# Minibinder design against a Pseudomonadota DNA breaking-rejoining protein

The target is a DNA breaking-rejoining protein from Pseudomonadota.

Target sequence: MKKILLLTLLFWLSGCTMNTTVEQTEVKPQMAEAQHFSGKITGYETANYPFFVKKGQNLNISMATFFPHAYFNILPPQGKEAIFNGSVQGDQFEGVAQETGKYQVQVYMMRAQARRNETIPYQLEIIVGHELPPIQ

Starting binder: DRELEKAVKREFKRMVQPYYKELKRLAEQGEGNEKIIQLALKMKLEIQKAVMYYVSQHRKSGDYSEEAIERSKKRIKERANQLVEKVAKAVNQ

Co-folded model of the target and the binder:
């Protein structure tokens, strides 16, 4: 019954949904390596996503989460200070790697939210390479 | 500046359409709430990325003010957030 409300709402928002054609975007030649993660964290847990990058490569890291928000930090190699603090800077990072090595994306909740011991789902994408794919 | 907002809105609707079809399918088949929420979040992620790219291309053209560009980005992000919240609310009730 409540899922029927969902269908009605989505139909209204999208306008015309009957014409959806499966468009193949399979080939992305010379594009960055993209890693997609569906995850969830509970309470004070952290989730860590290592990735390797060479100095000079573009980094594009994005997260979508539901309320209350989870955040991510980007940790450079060798335990140095985070180059991105998601709780302050937002949910998208675009930059150029200043060092070659193993970076980590760390997903977490702020203490005020974490103490509720709730499970927060998220979608995370890590793109290492030249640039975002063009929109066709 | 109104042309930018129209273009971004058109792309938003185009991107939502395939996710709406799959969300509808999952709901009709009685799939679990977690799967529906994860798909909605994937939709939000893809919309945010595409809007950033689309607006960046229009900024390079120089035909639009920085204020118009930022307003369009904020508005679409807000709409994506509202859509995801409505999905989650419907699923949790």
């Amino acid at each position: 019954m409540k899922k029927i409300l969902l269908l009605t709402l989505l139909f209204w928002l999208s306008g015309c949904t009957m014409n959806t054609t499966v468009e193949q975007t399979e080939v992305k030649p010379q594009m960055a390596e993209a890693q997609h993660f569906s995850g969830k964290i509970t309470g004070y847990e952290t989730a860590n996503y290592p990735f390797f990058v060479k100095k000079g490569q573009n980094l594009n890291i994005s997260m979508a989460t539901f309320f209350p928000h989870a955040y991510f930090n980007i940790l450079p190699p060798q335990g140095k200070e985070a180059i991105f603090n998601g709780s302050v800077q937002g949910d998208q990072f675009e930059g150029v790697a200043q060092e070659t090595g193993k970076y980590q994306v760390q997903v977490y909740m702020m203490r005020a939210q974490a103490r509720r011991n709730e499970t927060i789902p998220y979608q995370l994408e890590i793109i290492v390479g030249h640039e975002l794919p063009p929109i066709q | 500046d109104r042309e930018l907002e129209k273009a971004v809105k058109r792309e938003f609707k185009r991107m939502v359409q395939p996710y709406y079809k799959e969300l509808k399918r999952l709901a009709e088949q009685g799939e679990g709430n977690e799967k529906i929420i994860q798909l909605a979040l994937k939709m939000k992620l893809e919309i945010q990325k595409a809007v950033m790219y689309y607006v960046s291309q229009h900024r390079k053209s120089g035909d639009y003010s920085e204020e118009a560009i930022e307003r369009s980005k904020k508005r679409i992000k807000e709409r994506a957030n509202q859509l995801v919240e409505k999905v989650a609310k419907a699923v949790n009730q």

All structures and outcomes here are computed predictions, and none has been tested at the bench.

## Round 1: Gln17Val

Gln17, in binder helix 1, rests against target Cys16 and hydrogen bonds to its backbone. Predicted binding is essentially unchanged, so the starting sequence remains the working design.

Valine makes no lasting target contact, while binder Gln48 gains a hydrogen bond to the backbone of target Met63. The Cys16 contact seems dispensable, or the new bond offsets its loss.

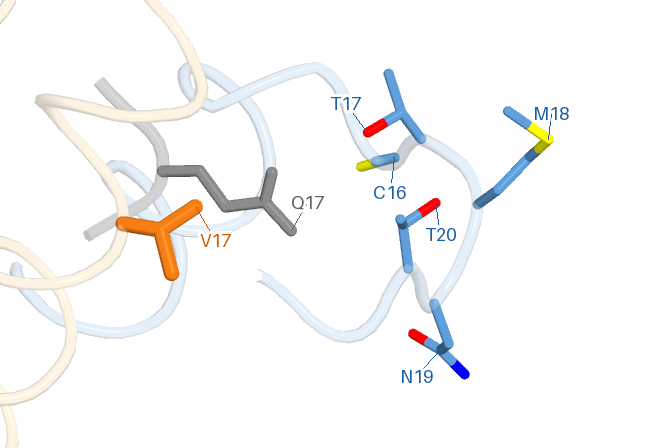
Gln17Val near target Cys16 to Thr20, with the old side chain gray, the new one orange and target residues blue. Throughout, dashed lines are the polar contacts of just the one model drawn; the text goes by what most predictions agree on, which may be fewer bonds.

## Round 2: Lys21Arg/Leu45Phe

Binder Lys21, in helix 1, has no consistent target contact, whereas Leu45 in helix 2 sits against target Ser62, Met63, Ala64 and Gln123. The pair is predicted to weaken binding greatly and is dropped.

The binder can no longer be placed reliably on the target. Phenylalanine may be too bulky for the leucine's site, though neither change is tested alone.

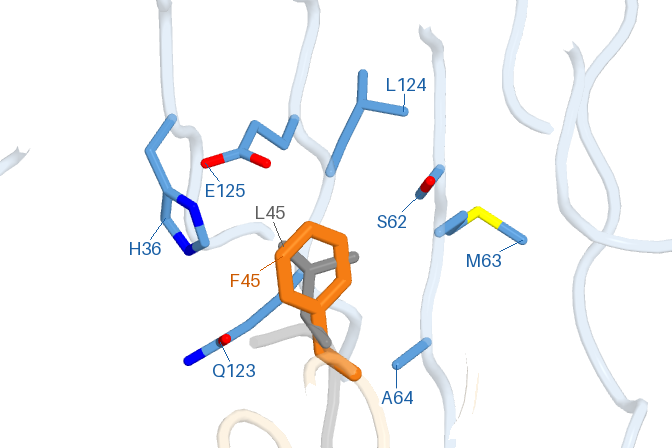
Leu45Phe beside target Ser62, Met63, Ala64 and Gln123.

## Round 3: Tyr53Asn/Val84Leu

Binder Tyr53, in helix 2, has no regular partner on the target, and Val84 in helix 3 touches target Phe66. Predicted binding weakens, so neither change is kept.

Asn53 also lacks a partner, and Leu84 still meets Phe66. Binder Lys86 gains target Leu13, but binder Gln38 loses its hydrogen bond to target Gly39, and binder Lys49 leaves target Ser62. The cost may be indirect, since contacts at the changed positions do not explain it.

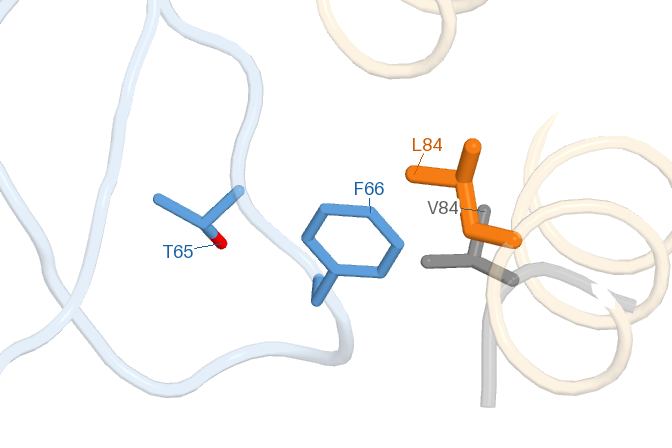
Val84Leu next to target Thr65 and Phe66.

## Round 4: Lys44Gln/Lys49Ala

Both lysines belong to binder helix 2. Lys44 touches target Ala64 and hydrogen bonds to the Thr65 backbone, while Lys49 lies against target Ser62 and forms a salt bridge with Glu125. Replacing them is predicted to weaken binding sharply, and both lysines stay.

Gln44 keeps only the Ala64 contact, Ala49 just grazes target Glu125 and Leu132, and the binder shifts. Losing the hydrogen bond and salt bridge together probably loosens helix 2.

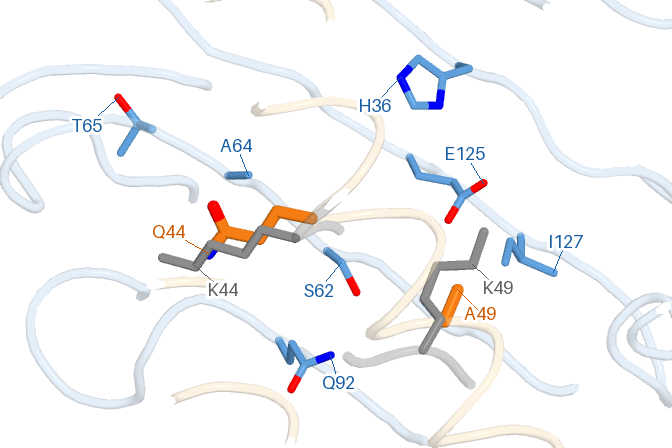
Lys44Gln/Lys49Ala with target Ser62, Ala64, Thr65 and Glu125.

## Round 5: Lys42Arg/Lys77Leu

Binder Lys42, in helix 2, leans on target Gln123, and Lys77 in helix 3 hydrogen bonds to target Gln92. Together the changes are predicted to strengthen binding, and both enter the working design.

Arg42 keeps Gln123 and reaches target His36, packing against it and forming a hydrogen bond. Leu77 has no persistent contact. Binder Gln48 gains a bond to the target Met63 backbone, while binder Leu45 loses Gln123. Arginine's longer reach may help, but its share cannot be separated from that of Leu77.

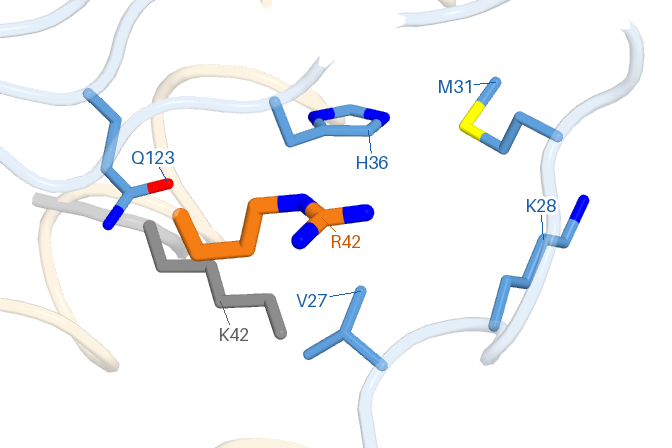
Lys42Arg near target His36 and Gln123.

## Round 6: Leu45Ile/Val87Glu

Binder Leu45 covers target Ser62 to Ala64, and Val87 in helix 3 only brushes target Leu6 and Leu10. Modelled binding becomes much weaker, and the pair is discarded.

Ile45 adds target Gln123 and Glu125 to its contacts, and Glu87 finds no partner. The binder moves, costing Arg42 its bond to target His36 and Ala90 its contact with target Leu6. A beta-branched residue may seat helix 2 differently, or a charge may be unwelcome near the target's leucines.

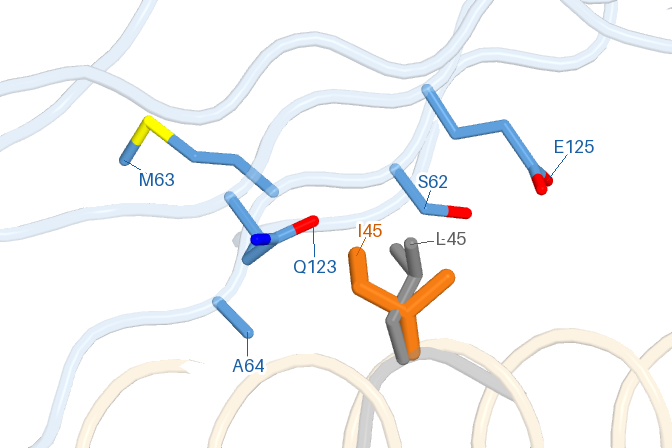
Leu45Ile against target Ser62 to Ala64, Gln123 and Glu125, with the old binder overlaid on the new pose.

## Round 7: Gln38Met

Gln38, in binder helix 2, touches target Ser38 and hydrogen bonds to target Gln123 and the Gly39 backbone. Methionine is predicted to strengthen binding and is carried forward.

Met38 gives up those bonds and lies against target Ser38 and Pro121. The binder repositions, so that target Phe66 meets binder Leu23, Lys24 and Ala40 instead of Ile37, Val84 and Ala88. A flexible nonpolar side chain likely suits the proline ring, and the new setting for Phe66 may contribute too.

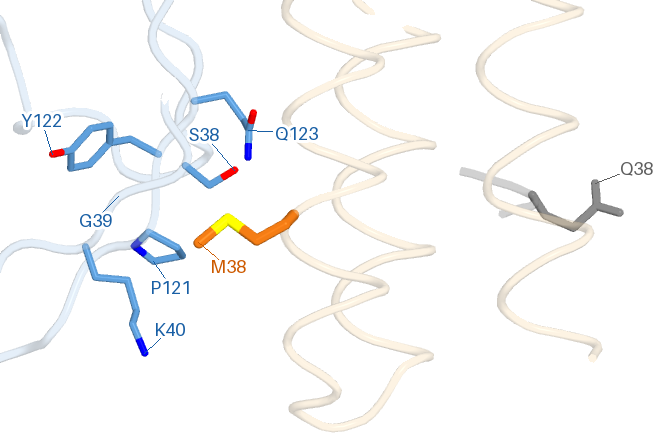
Gln38Met near target Ser38, Gly39, Pro121 and Gln123, with the old binder overlaid on the new pose.

## Round 8: Gln82Glu

Gln82, in binder helix 3, makes no sustained target contact. The change leaves predicted binding about level and is not adopted.

Glu82 does not engage the target either, which probably explains why the added charge matters little.

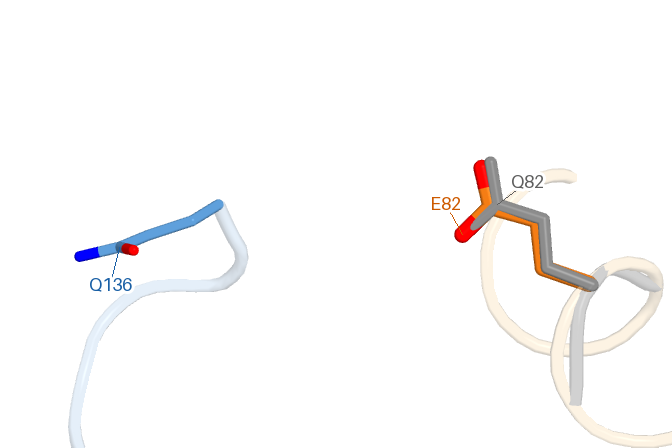
Gln82Glu with target Gln136.

## Round 9: Tyr54Phe/Arg79Tyr

Binder Tyr54 in helix 2 and Arg79 in helix 3 both touch target Ile135. Predicted binding strengthens, and the working design takes both changes.

Phe54 and Tyr79 keep the same partner. Removing a hydroxyl and exchanging a charged group for a ring plausibly gives the isoleucine less polar surroundings, although neither change can be credited alone.

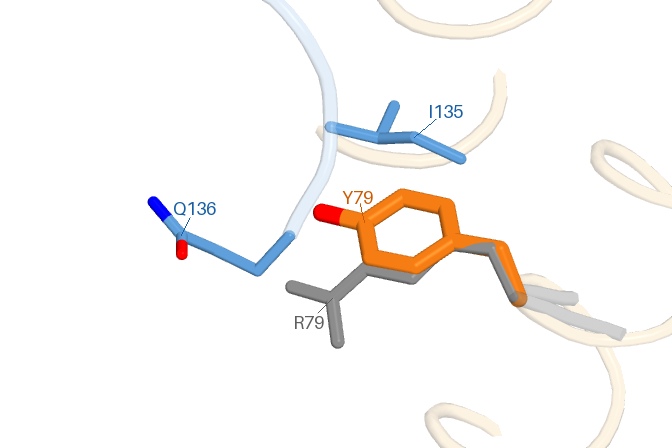
Arg79Tyr beside target Ile135 and Gln136.

## Round 10: Arg59Glu

Arg59, in binder helix 2, forms a salt bridge with target Glu94. Reversing the charge has no appreciable effect on predicted binding, and arginine stays.

Glu59 loses the bridge and finds no replacement. That ion pair apparently contributes little, as is common for salt bridges exposed to water.

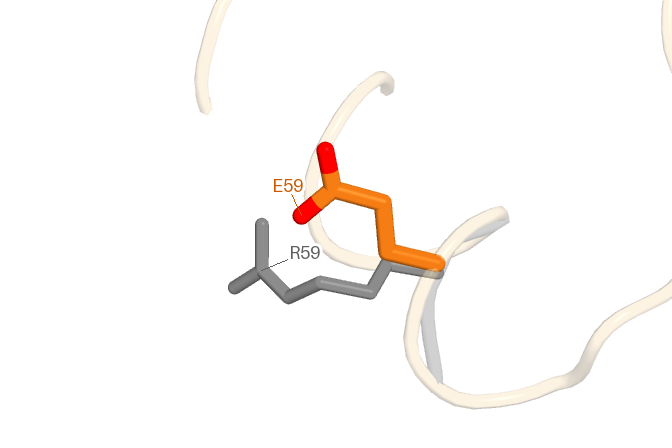
Arg59Glu, with the old binder overlaid on the new pose and no target residue near enough to draw.

## Round 11: Tyr20Lys/Tyr53Ile

Binder Tyr20, in helix 1, lightly touches target Phe66, and Tyr53 now rests on target Pro133 and Pro134. This pair is predicted to weaken binding severely and is set aside.

Lys20 has no stable contact, and Ile53 only skims target Leu132. The binder shifts, and its Met38 backbone bonds to target Gln123. Phe66 leaves binder Leu23, Lys24 and Ala27 for Ile37 and Val84. Both the lost proline packing and the displacement of helix 1 could be responsible.

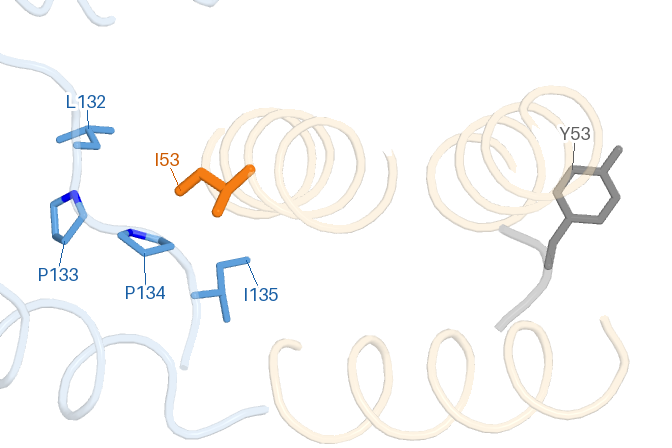
Tyr53Ile by target Leu132 to Ile135, with the old binder overlaid on the new pose.

## Round 12: Ile37Val/Ala40Val

In binder helix 2, Ile37 contacts target Pro121 and Ala40 contacts target Phe66. Computed binding is far weaker, so the working design stands.

Each valine keeps its predecessor's partner, but the binder moves and its Leu23, Lys24 and Ala27 again lose Phe66. Gains at binder Met38 and Lys49 do not compensate. Extra bulk at position 40 may push the ring away from helix 1, though shortening residue 37 could also matter.

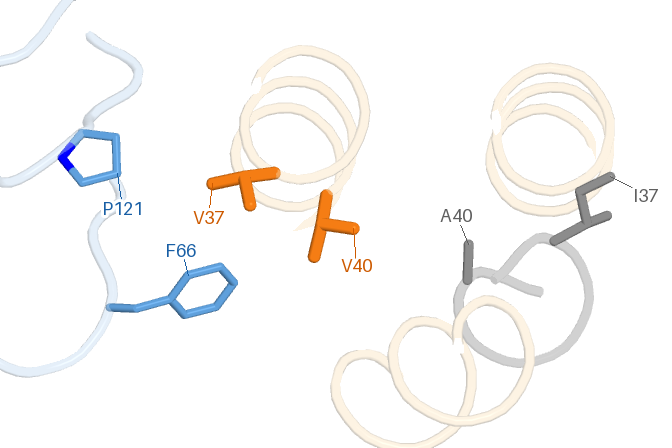
Ile37Val/Ala40Val with target Phe66 and Pro121, the old binder overlaid on the new pose.

## Round 13: Tyr53Gln

Binder Tyr53, which lies against target Pro133 and Pro134, is changed on its own. Glutamine is predicted to weaken binding, and tyrosine is retained.

Gln53 holds neither proline. Binder Lys49, Phe54 and Lys60 also lose target Leu132, Ile135 and Glu131, respectively. Aromatic rings pack well on proline, so the tyrosine probably steadies this whole target loop.

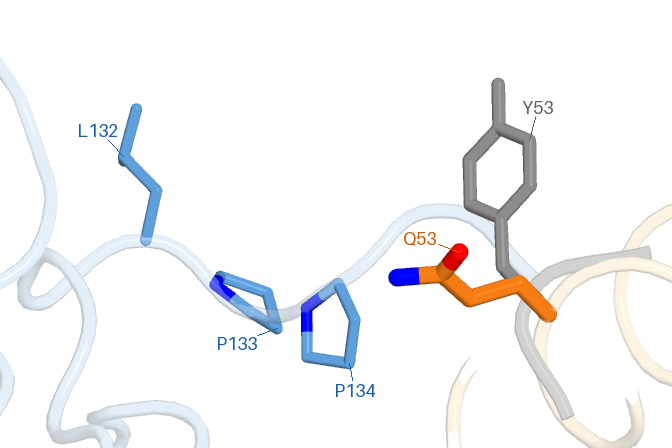
Tyr53Gln near target Leu132, Pro133 and Pro134.

## Round 14: Arg42Asn

Binder Arg42 touches target His36 and Gln123 and hydrogen bonds to the histidine. Predicted binding hardly moves, and the working design keeps arginine.

Asn42 reaches only Gln123, while the backbones of binder Met38 and Gln48 gain bonds to target Gln123 and Gln92. Either these compensate, or the His36 contact matters less than round 5 suggests.

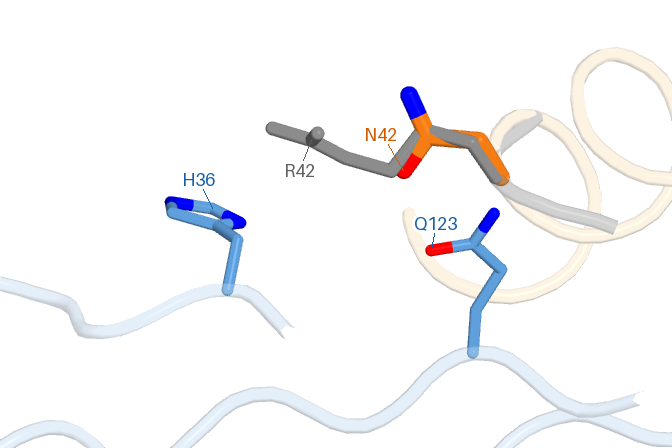
Arg42Asn beside target His36 and Gln123.

## Round 15: Glu34Met

Glu34, early in binder helix 2, forms a salt bridge with target Lys40. Binding is predicted to stay about the same, so the change is not taken up.

Met34 makes only glancing contact with target Pro121, and the binder's Met38 backbone bonds to target Gln123. This salt bridge also appears dispensable.

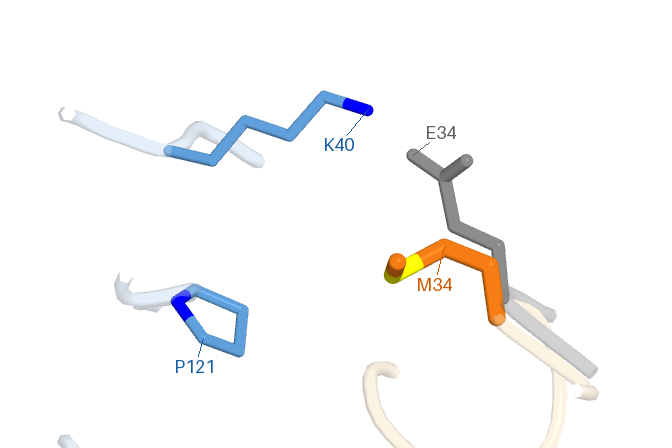
Glu34Met with target Lys40 and Pro121.

## Round 16: Arg42Tyr/Tyr79Met

Binder Arg42 engages target His36 and Gln123, and binder Tyr79 sits on target Ile135. The combination is predicted to weaken binding and is left out.

Both new residues keep those partners, but Tyr42 lacks the hydrogen bond to His36. Binder Met38 loses target Ser38, although it and binder Leu45 gain contact with Gln123. Since asparagine forgoes the His36 bond without a clear penalty, bulk at position 42 or loss of the ring at 79 is the likelier cause.

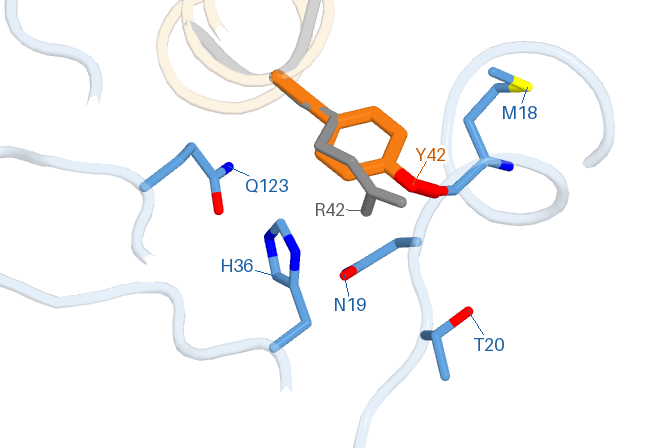
Arg42Tyr near target His36 and Gln123, with the old binder overlaid on the new pose.

## The final design

The best design is the one from round 9, carrying Gln38Met/Lys42Arg/Tyr54Phe/Lys77Leu/Arg79Tyr. It is predicted to bind far more strongly than the start, with a confidently modelled interface.

Final binder: DRELEKAVKREFKRMVQPYYKELKRLAEQGEGNEKIIMLALRMKLEIQKAVMYFVSQHRKSGDYSEEAIERSKKRILEYANQLVEKVAKAVNQ

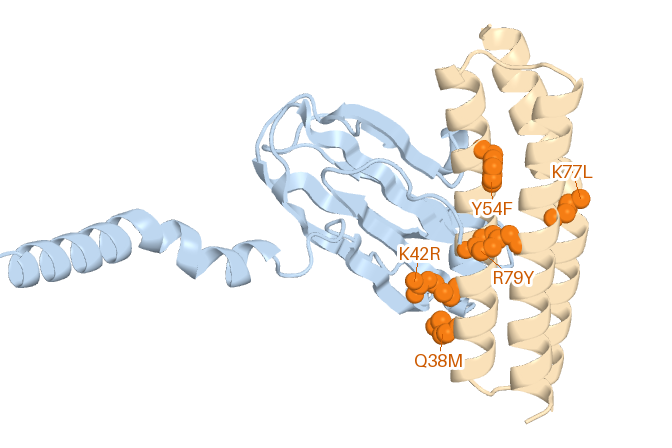
The final complex, with the target pale blue, the binder pale orange and side chains that differ from the start as orange spheres.

## What this target wants from a binder

The predictions favor an interface carried by binder helix 2. Methionine at 38, the only change to improve the design by itself, joins Ile37 and Leu41 in nonpolar packing around target Pro121. Leucine at 45 suits target Ser62 to Ala64, flanked by lysines at 44 and 49 for the target's Thr65 backbone and Glu125.

The models also favor covering the target's hydrophobic loop residues. Binder Leu23, Lys24, Ala27 and a small Ala40 surround target Phe66. Tyrosine at 53 lies on target Pro133 and Pro134, and aromatic rings at 54 and 79 meet target Ile135.

Binder positions 17, 34, 59 and 82 tolerate the changes tried, and 42 accepts arginine or asparagine. The predictions argue most directly against removing the ring at 53. On evidence from paired changes only, they also disfavor phenylalanine or isoleucine at 45, losing both lysines at 44 and 49, valines at 37 and 40, and Tyr42 combined with Met79.